Scientist: The target is a CPXCG motif-containing cysteine-rich protein from Bacillales, possibly just one domain: MAFLPFSHTWPYEQQGKDFYIETCPYCQTEHVLTPLKEKDVAQAKESFKVRLVMPCCHKVMTIVEADDDYFWADEPLRK

The starting binder is an antibody Fv, numbered sequentially along each chain: VH: QVQLQQSGPELVKPGASVKMSCKASGYTFTYGLMGWVKQRTGQGLEWIGEILPSAGKTYYNEKFKDKATLTADKSSNTAYMQLSSLTSEDSAVYFCAREDPDLGPYFAYWGQGTTVTVSS VL: DIELTQSPASLSASVGETVTITCRASGNTNGYLAWYQQKQGKSPQLLVYKASNLVDGVPSRFSGSGSGTQYSLKINSLQPEDFGSYYCQHGLDSPSTTFGGGTKLEIK

Modelled complex:
Amino acid sequence: MAFLPFSHTWPYEQQGKDFYIETCPYCQTEHVLTPLKEKDVAQAKESFKVRLVMPCCHKVMTIVEADDDYFWADEPLRK
Amino acid sequence: QVQLQQSGPELVKPGASVKMSCKASGYTFTYGLMGWVKQRTGQGLEWIGEILPSAGKTYYNEKFKDKATLTADKSSNTAYMQLSSLTSEDSAVYFCAREDPDLGPYFAYWGQGTTVTVSS
Amino acid sequence: DIELTQSPASLSASVGETVTITCRASGNTNGYLAWYQQKQGKSPQLLVYKASNLVDGVPSRFSGSGSGTQYSLKINSLQPEDFGSYYCQHGLDSPSTTFGGGTKLEIK
Repeated sequence: MAFLPFSHTWPYEQQGKDFYIETCPYCQTEHVLTPLKEKDVAQAKESFKVRLVMPCCHKVMTIVEADDDYFWADEPLRK
Repeated sequence: QVQLQQSGPELVKPGASVKMSCKASGYTFTYGLMGWVKQRTGQGLEWIGEILPSAGKTYYNEKFKDKATLTADKSSNTAYMQLSSLTSEDSAVYFCAREDPDLGPYFAYWGQGTTVTVSS
Repeated sequence: DIELTQSPASLSASVGETVTITCRASGNTNGYLAWYQQKQGKSPQLLVYKASNLVDGVPSRFSGSGSGTQYSLKINSLQPEDFGSYYCQHGLDSPSTTFGGGTKLEIK
């Protein structure tokens, strides 16, 4: 677990090779299929920086850490 | 009102180390990455790396990973860069810079630069 | 990593002229490309983000365009304060941020 507050987290789900965000933290669009690939999430789990372009609004999430349940961003995602 | 104030110029000998600072104000220092950029006289811009002050996590350009060390002090809202084993190729202006999260992965705010001169 | 190639490397122009500077990427940047202006002795300043969006306060004589691998910065009716260096930048690729080599715009 990174030394970041829980406010920097956002839940994601893997279904097969696809990665989903149920609700976009920026624009509130539901059922977002992200463009992330398995290698991108593996990189984030190894603490490499990964940029996620949200397909719904084009905001960029800078993921600095990931675990099996959450992406951890460089700034708060929970308003 | 975001301001990045960098430390003054440094005149240093080859083989030495130097540590420069970038003091931030006008935003929450622990939110987002602070970047560092090199520019030799008459040359272009090179990204050195970034630091996440909230966690002390660093990301380096492979070219600079054995040259630069990035740190941050949350209590003083100050980011630091140390350059080691200085040579004439390290003579440059060094900028700190940060992104505006509303604009994207672009350096919206820049420090005034710290000039390092390595004299042989 | 994506490499950015700017052209021309230098350009001479007169006040009142219109100039175009180009930036070619080695791979698709999906419009995540920025332009910076740097006046001599000063820090770079962000002019354009996401290919075509002007930062607040940037004069409308500046415009960015392009997609995929080719991008341009156009400056209509050059003013004396527009001379300096211009850089393109792409920061979407992890872990690196990449700058173009720069274009020096000089007064003729």

Where does it sit?

Colleague: On target strands carrying Val53, Val60, Val64, Arg51 and Lys59, and on loops carrying Leu4, Lys49 and Asp74. Every structure and binding outcome here is computed, not measured. I'll mark binder residues heavy or light; the others are the target's.

Scientist: Does light L92Y, in CDR-L3, favour binding or disfavour it?

Colleague: Disfavours it, by prediction. Leucine packs against Arg51, Val53 and Val60, but tyrosine misses Val60. Light Tyr32 also loses Val60 and its hydrogen bond to the His58 backbone. The ring probably fits these valines less well.

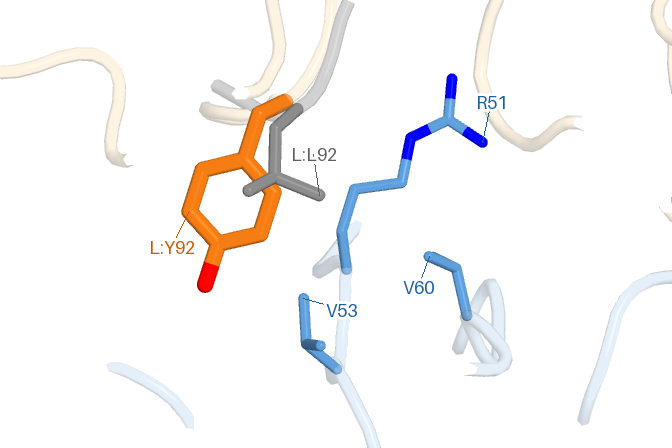
Light L92Y beside Arg51, Val53 and Val60, with the old side chain gray, the new one orange and target residues blue. Dashes in these pictures mark polar contacts in a single prediction; the text counts only contacts that most of the models share.

Scientist: Suppose someone swapped in light Y32K, in CDR-L1. Would that be an upgrade?

Colleague: No, a large predicted downgrade. Tyrosine covers Val53 and Val60 and bonds to the His58 backbone; with lysine, no reliable pose emerges. A positive charge may be unwelcome against those valines.

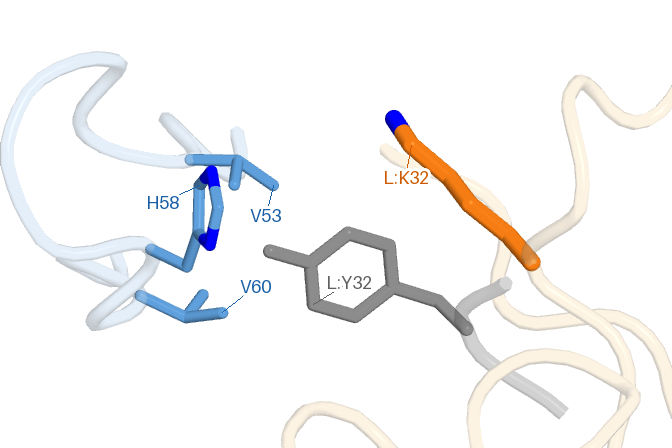
Light Y32K with Val53, His58 and Val60.

Scientist: Will the target be bound less tightly after heavy L52I, in CDR-H2?

Colleague: Yes, less tightly in the model. Leucine touches Leu4, Val64 and Asp74, while isoleucine keeps only Asp74. Both are hydrophobic, so shape probably matters: isoleucine branches closer to the backbone.

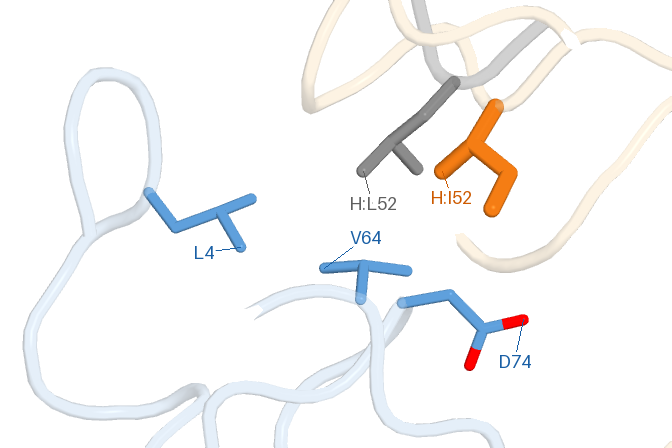
Heavy L52I with Leu4, Val64 and Asp74.

Scientist: Categorise heavy E99D, in CDR-H3: affinity-enhancing, affinity-reducing, or affinity-neutral.

Colleague: Affinity-neutral, as computed. The shorter acid loses glutamate's salt bridge to Arg51. Heavy Lys57 gains contacts, including a salt bridge to Glu65, which may compensate. The starting design remains the running best.

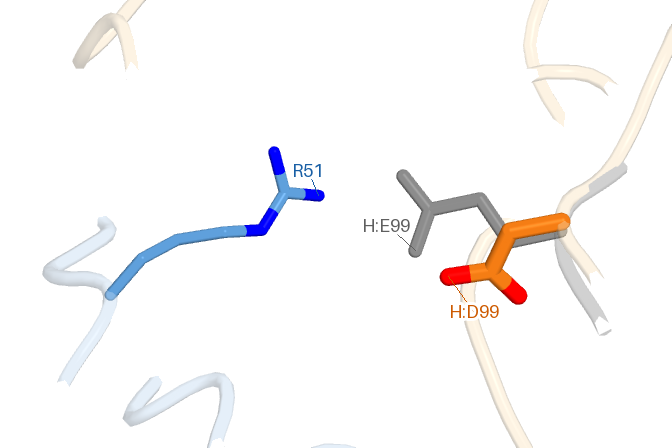
Heavy E99D with Arg51.

Scientist: Does heavy L52P help binding or hurt it?

Colleague: It is predicted to hurt badly. Leucine's contacts with Leu4, Val64 and Asp74 give way to no dependable pose. Proline has less reach and constrains the backbone, possibly distorting the loop.

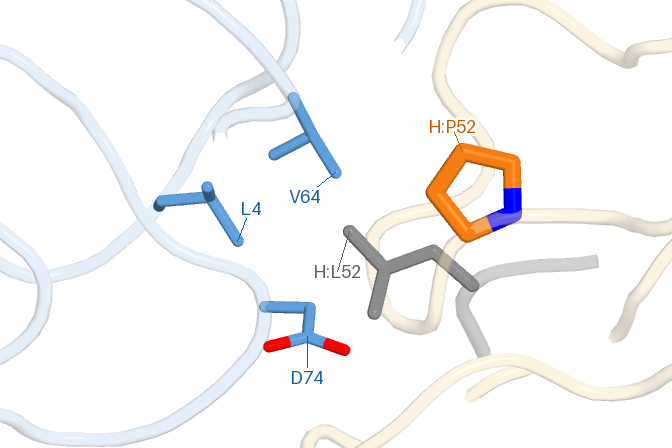
Heavy L52P with Leu4, Val64 and Asp74.

Scientist: Would heavy P101A, in CDR-H3, be an upgrade?

Colleague: No, more of a wash in the predictions. Proline rests on Glu75 and makes a backbone hydrogen bond to Lys59; alanine only grazes Glu75. Heavy Lys57 trades Ser47 for Glu65. The proline seems dispensable, but the mutation isn't kept.

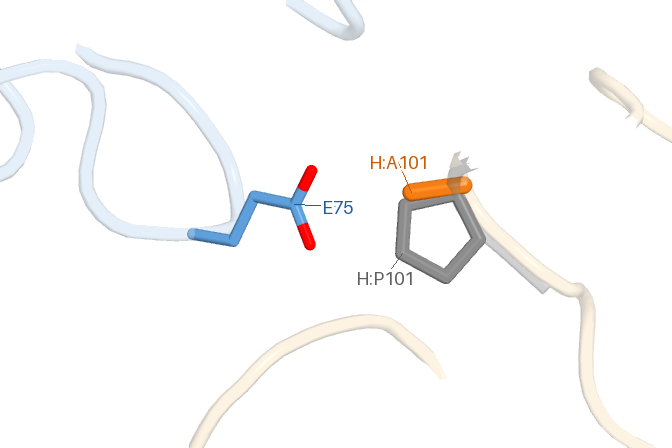
Heavy P101A with Glu75.

Scientist: Will light Y32T loosen binding?

Colleague: No, it is modelled as about equally tight. Threonine merely brushes Val53, giving up Val60 and the His58 bond, while heavy Glu50 gains a salt bridge to Arg51. Apparently the ring isn't essential, though tyrosine stays.

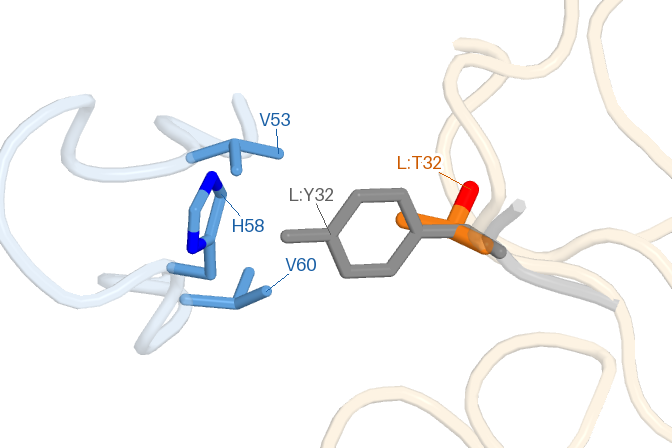
Light Y32T with Val53, His58 and Val60.

Scientist: How would you categorise light Y32L?

Colleague: Affinity-neutral, by prediction, and not adopted. Leucine keeps only Val53, and light Lys50 takes over the His58 bond, though light Leu92 loses both valines. Two uncharged replacements are tolerated, suggesting lysine's trouble is its charge.

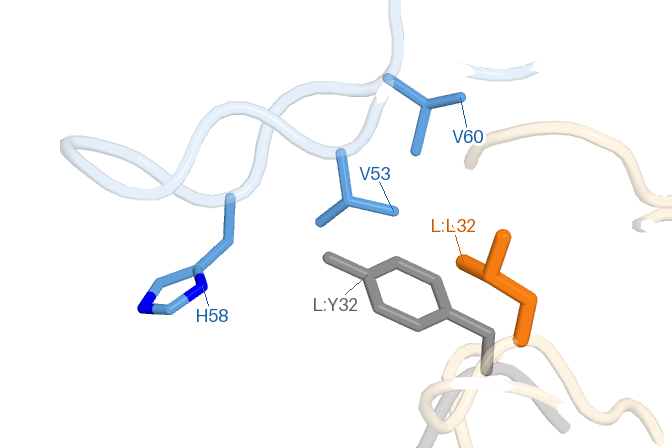
Light Y32L with Val53, His58 and Val60.

Scientist: Does heavy G32L, in CDR-H1, favour binding?

Colleague: It disfavours it, in the model. Glycine makes a backbone-to-backbone hydrogen bond with Asp74. Leucine has no stable target contact, and the pose changes. That close approach may leave little room for a side chain.

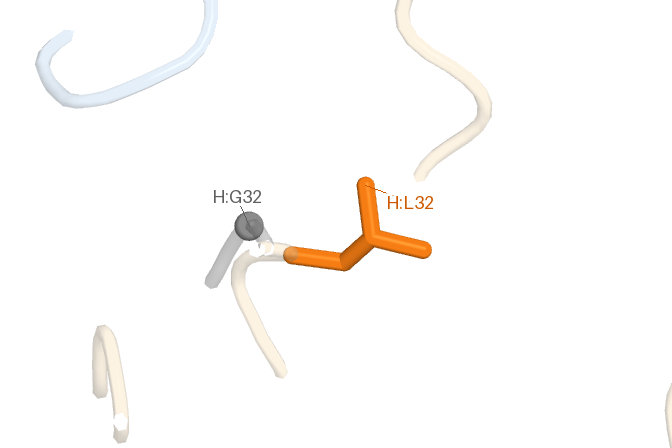
Heavy G32L, with the old binder laid onto the new pose and no target residue close enough to draw.

Scientist: Suppose someone swapped in heavy L33M, next door. An upgrade?

Colleague: Yes, a predicted upgrade, and it becomes the running best. Leucine lightly touches Lys49, Thr62 and Asp74; methionine also brushes Val64. Its flexible, unbranched chain may fit better, but such faint contacts don't really explain the gain.

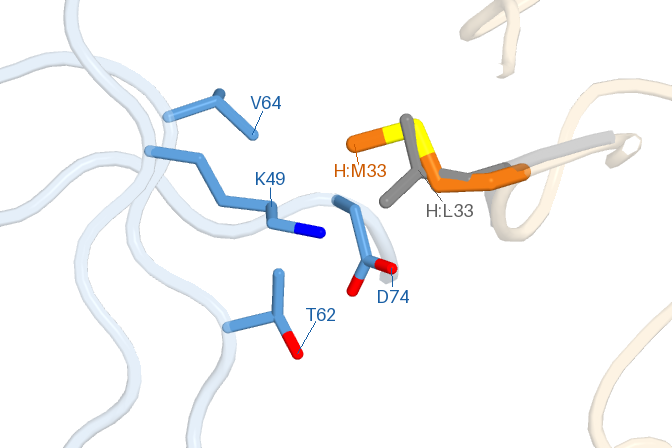
Heavy L33M with Lys49, Thr62, Val64 and Asp74.

Scientist: With heavy Met33 in place, will heavy L52I weaken binding?

Colleague: Yes, the prediction is far weaker than the running best. Isoleucine holds Val64 and Asp74 but loses Leu4. Light Tyr32 also loses its His58 bond, and light Leu92 loses Val60, hinting that the misfit spreads across the interface.

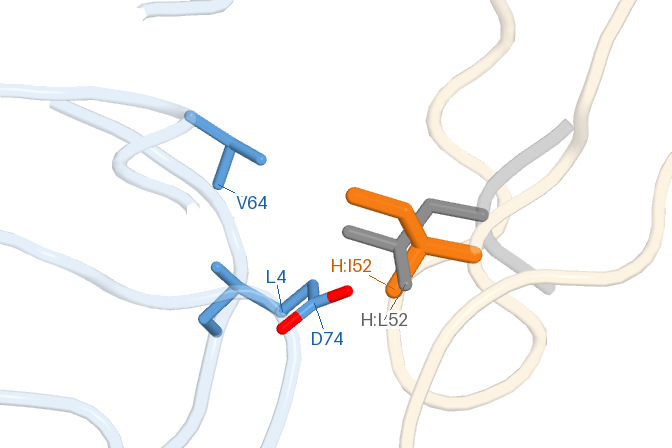
Heavy L52I with Leu4, Val64 and Asp74.

Scientist: Categorise light Y32R.

Colleague: Strongly affinity-reducing, as computed. Arginine keeps tyrosine's Val53 contact but not the His58 bond. Light Gly91 loses its backbone bond to Arg51, and light Leu92 loses both valines. As with lysine, positive charge looks ill-suited here.

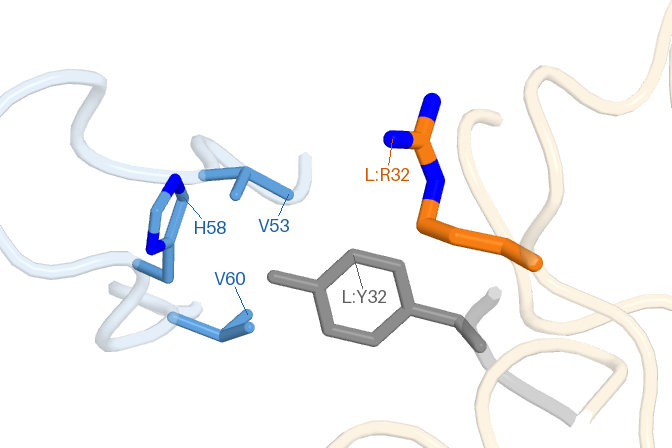
Light Y32R with Val53, His58 and Val60.

Scientist: Does heavy P101R favour binding or disfavour it?

Colleague: Neither, the predictions suggest, so it isn't kept. The pose changes, however. Where proline lies against Glu75, arginine forms a salt bridge with Asp18, packs against the target's Leu33 and Pro35, bonds to the Thr34 backbone and sits near like-charged Lys37. That says little about the original site.

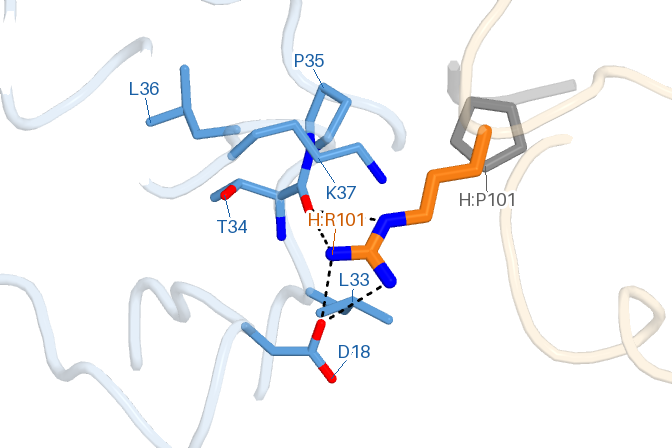
Heavy P101R with the target's Asp18, Leu33, Thr34, Pro35, Leu36 and Lys37, the old binder laid onto the new pose.

Scientist: Would heavy P105D, in CDR-H3, be an upgrade?

Colleague: No, a steep downgrade in the model. Aspartate keeps proline's packing against Arg51 and adds salt bridges to Lys49 and Arg51, while light Leu92 loses Val53. Perhaps burying another acid, or losing proline's rigidity, costs more than the bridges repay.

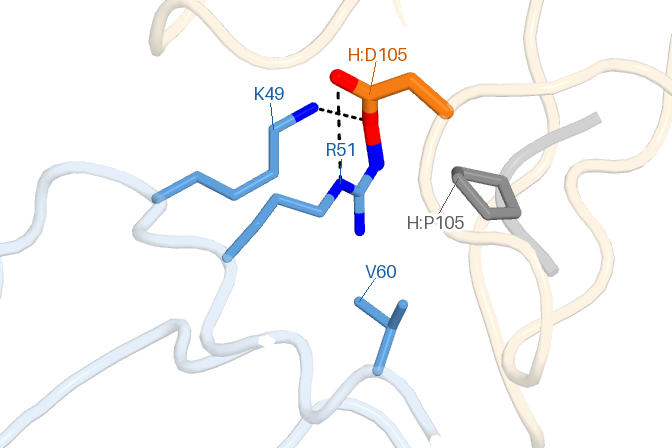
Heavy P105D with Lys49, Arg51 and Val60.

Scientist: Will the target be held less tightly after light G91T, in CDR-L3?

Colleague: Yes, less tightly, by prediction. The backbone bond to Arg51 survives, but light Leu92 cedes Val60 to heavy Pro105, and heavy Glu99 ends up near like-charged Asp74. The added bulk may nudge its neighbours.

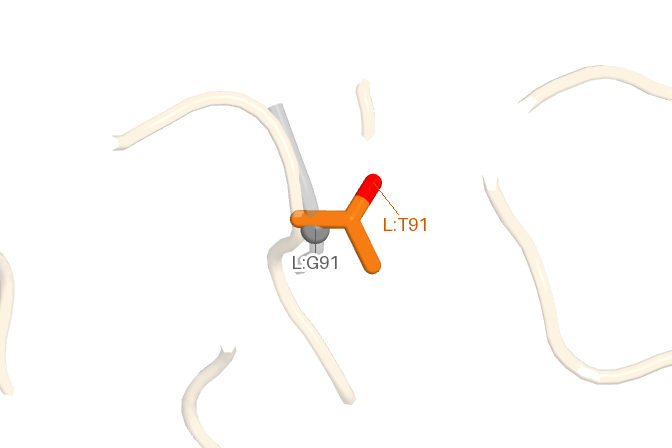
Light G91T, with no target residue close enough to draw.

Scientist: Categorise heavy A55I, in CDR-H2.

Colleague: Affinity-enhancing, as modelled, making it the running best. Alanine reaches only Leu4; isoleucine packs against Ala2, Phe3 and Leu4, and heavy Lys57 gains a hydrogen bond to the Val64 backbone. The larger side chain likely buries more of this hydrophobic N-terminal stretch.

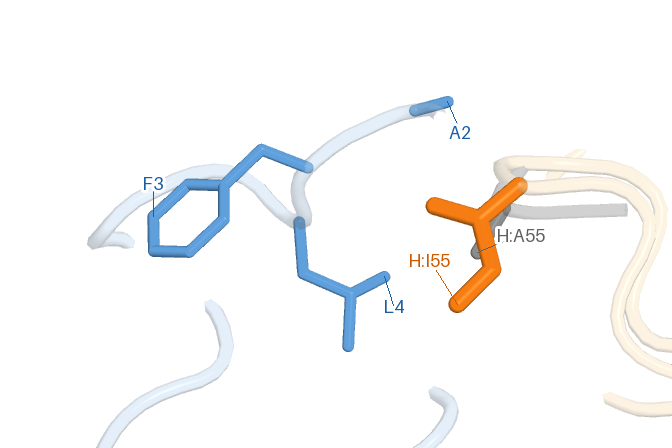
Heavy A55I with Ala2, Phe3 and Leu4.

Scientist: Which design is best overall?

Colleague: Heavy L33M+A55I, with a confidently modelled interface and far better predicted binding than the start: VH: QVQLQQSGPELVKPGASVKMSCKASGYTFTYGMMGWVKQRTGQGLEWIGEILPSIGKTYYNEKFKDKATLTADKSSNTAYMQLSSLTSEDSAVYFCAREDPDLGPYFAYWGQGTTVTVSS VL: DIELTQSPASLSASVGETVTITCRASGNTNGYLAWYQQKQGKSPQLLVYKASNLVDGVPSRFSGSGSGTQYSLKINSLQPEDFGSYYCQHGLDSPSTTFGGGTKLEIK

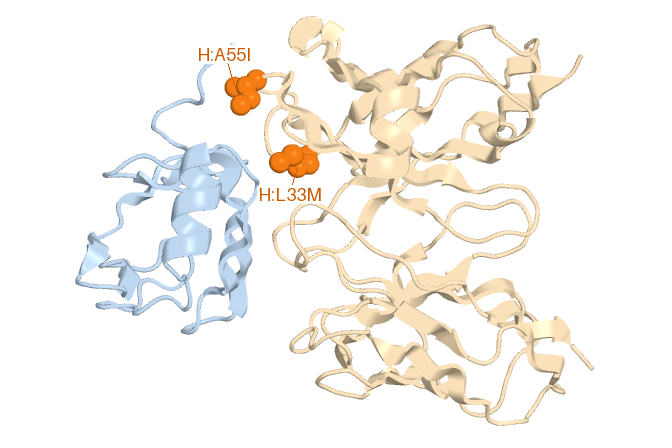
The whole final complex, target pale blue and binder pale orange, with side chains that differ from the start as orange spheres.

Scientist: So what does this target want from a binder?

Colleague: The predictions favour well-fitted hydrophobic side chains: heavy Ile55 against Ala2, Phe3 and Leu4, heavy Leu52 against Val64, methionine at heavy 33, and light Leu92 over Val53 and Val60. Light 32 accepts tyrosine, threonine or leucine. Glycine is preferred at heavy 32 and light 91, whose backbones bond to Asp74 and Arg51.

Heavy Glu50, Glu99 and Asp102 pair with Lys49, Arg51 and Lys59, though heavy 99 tolerates shortening and nearby heavy 101 tolerates alanine. The predictions argue against positive charge at light 32, isoleucine or proline at heavy 52, tyrosine at light 92, bulk at either glycine, and aspartate in place of heavy Pro105, despite its extra salt bridges.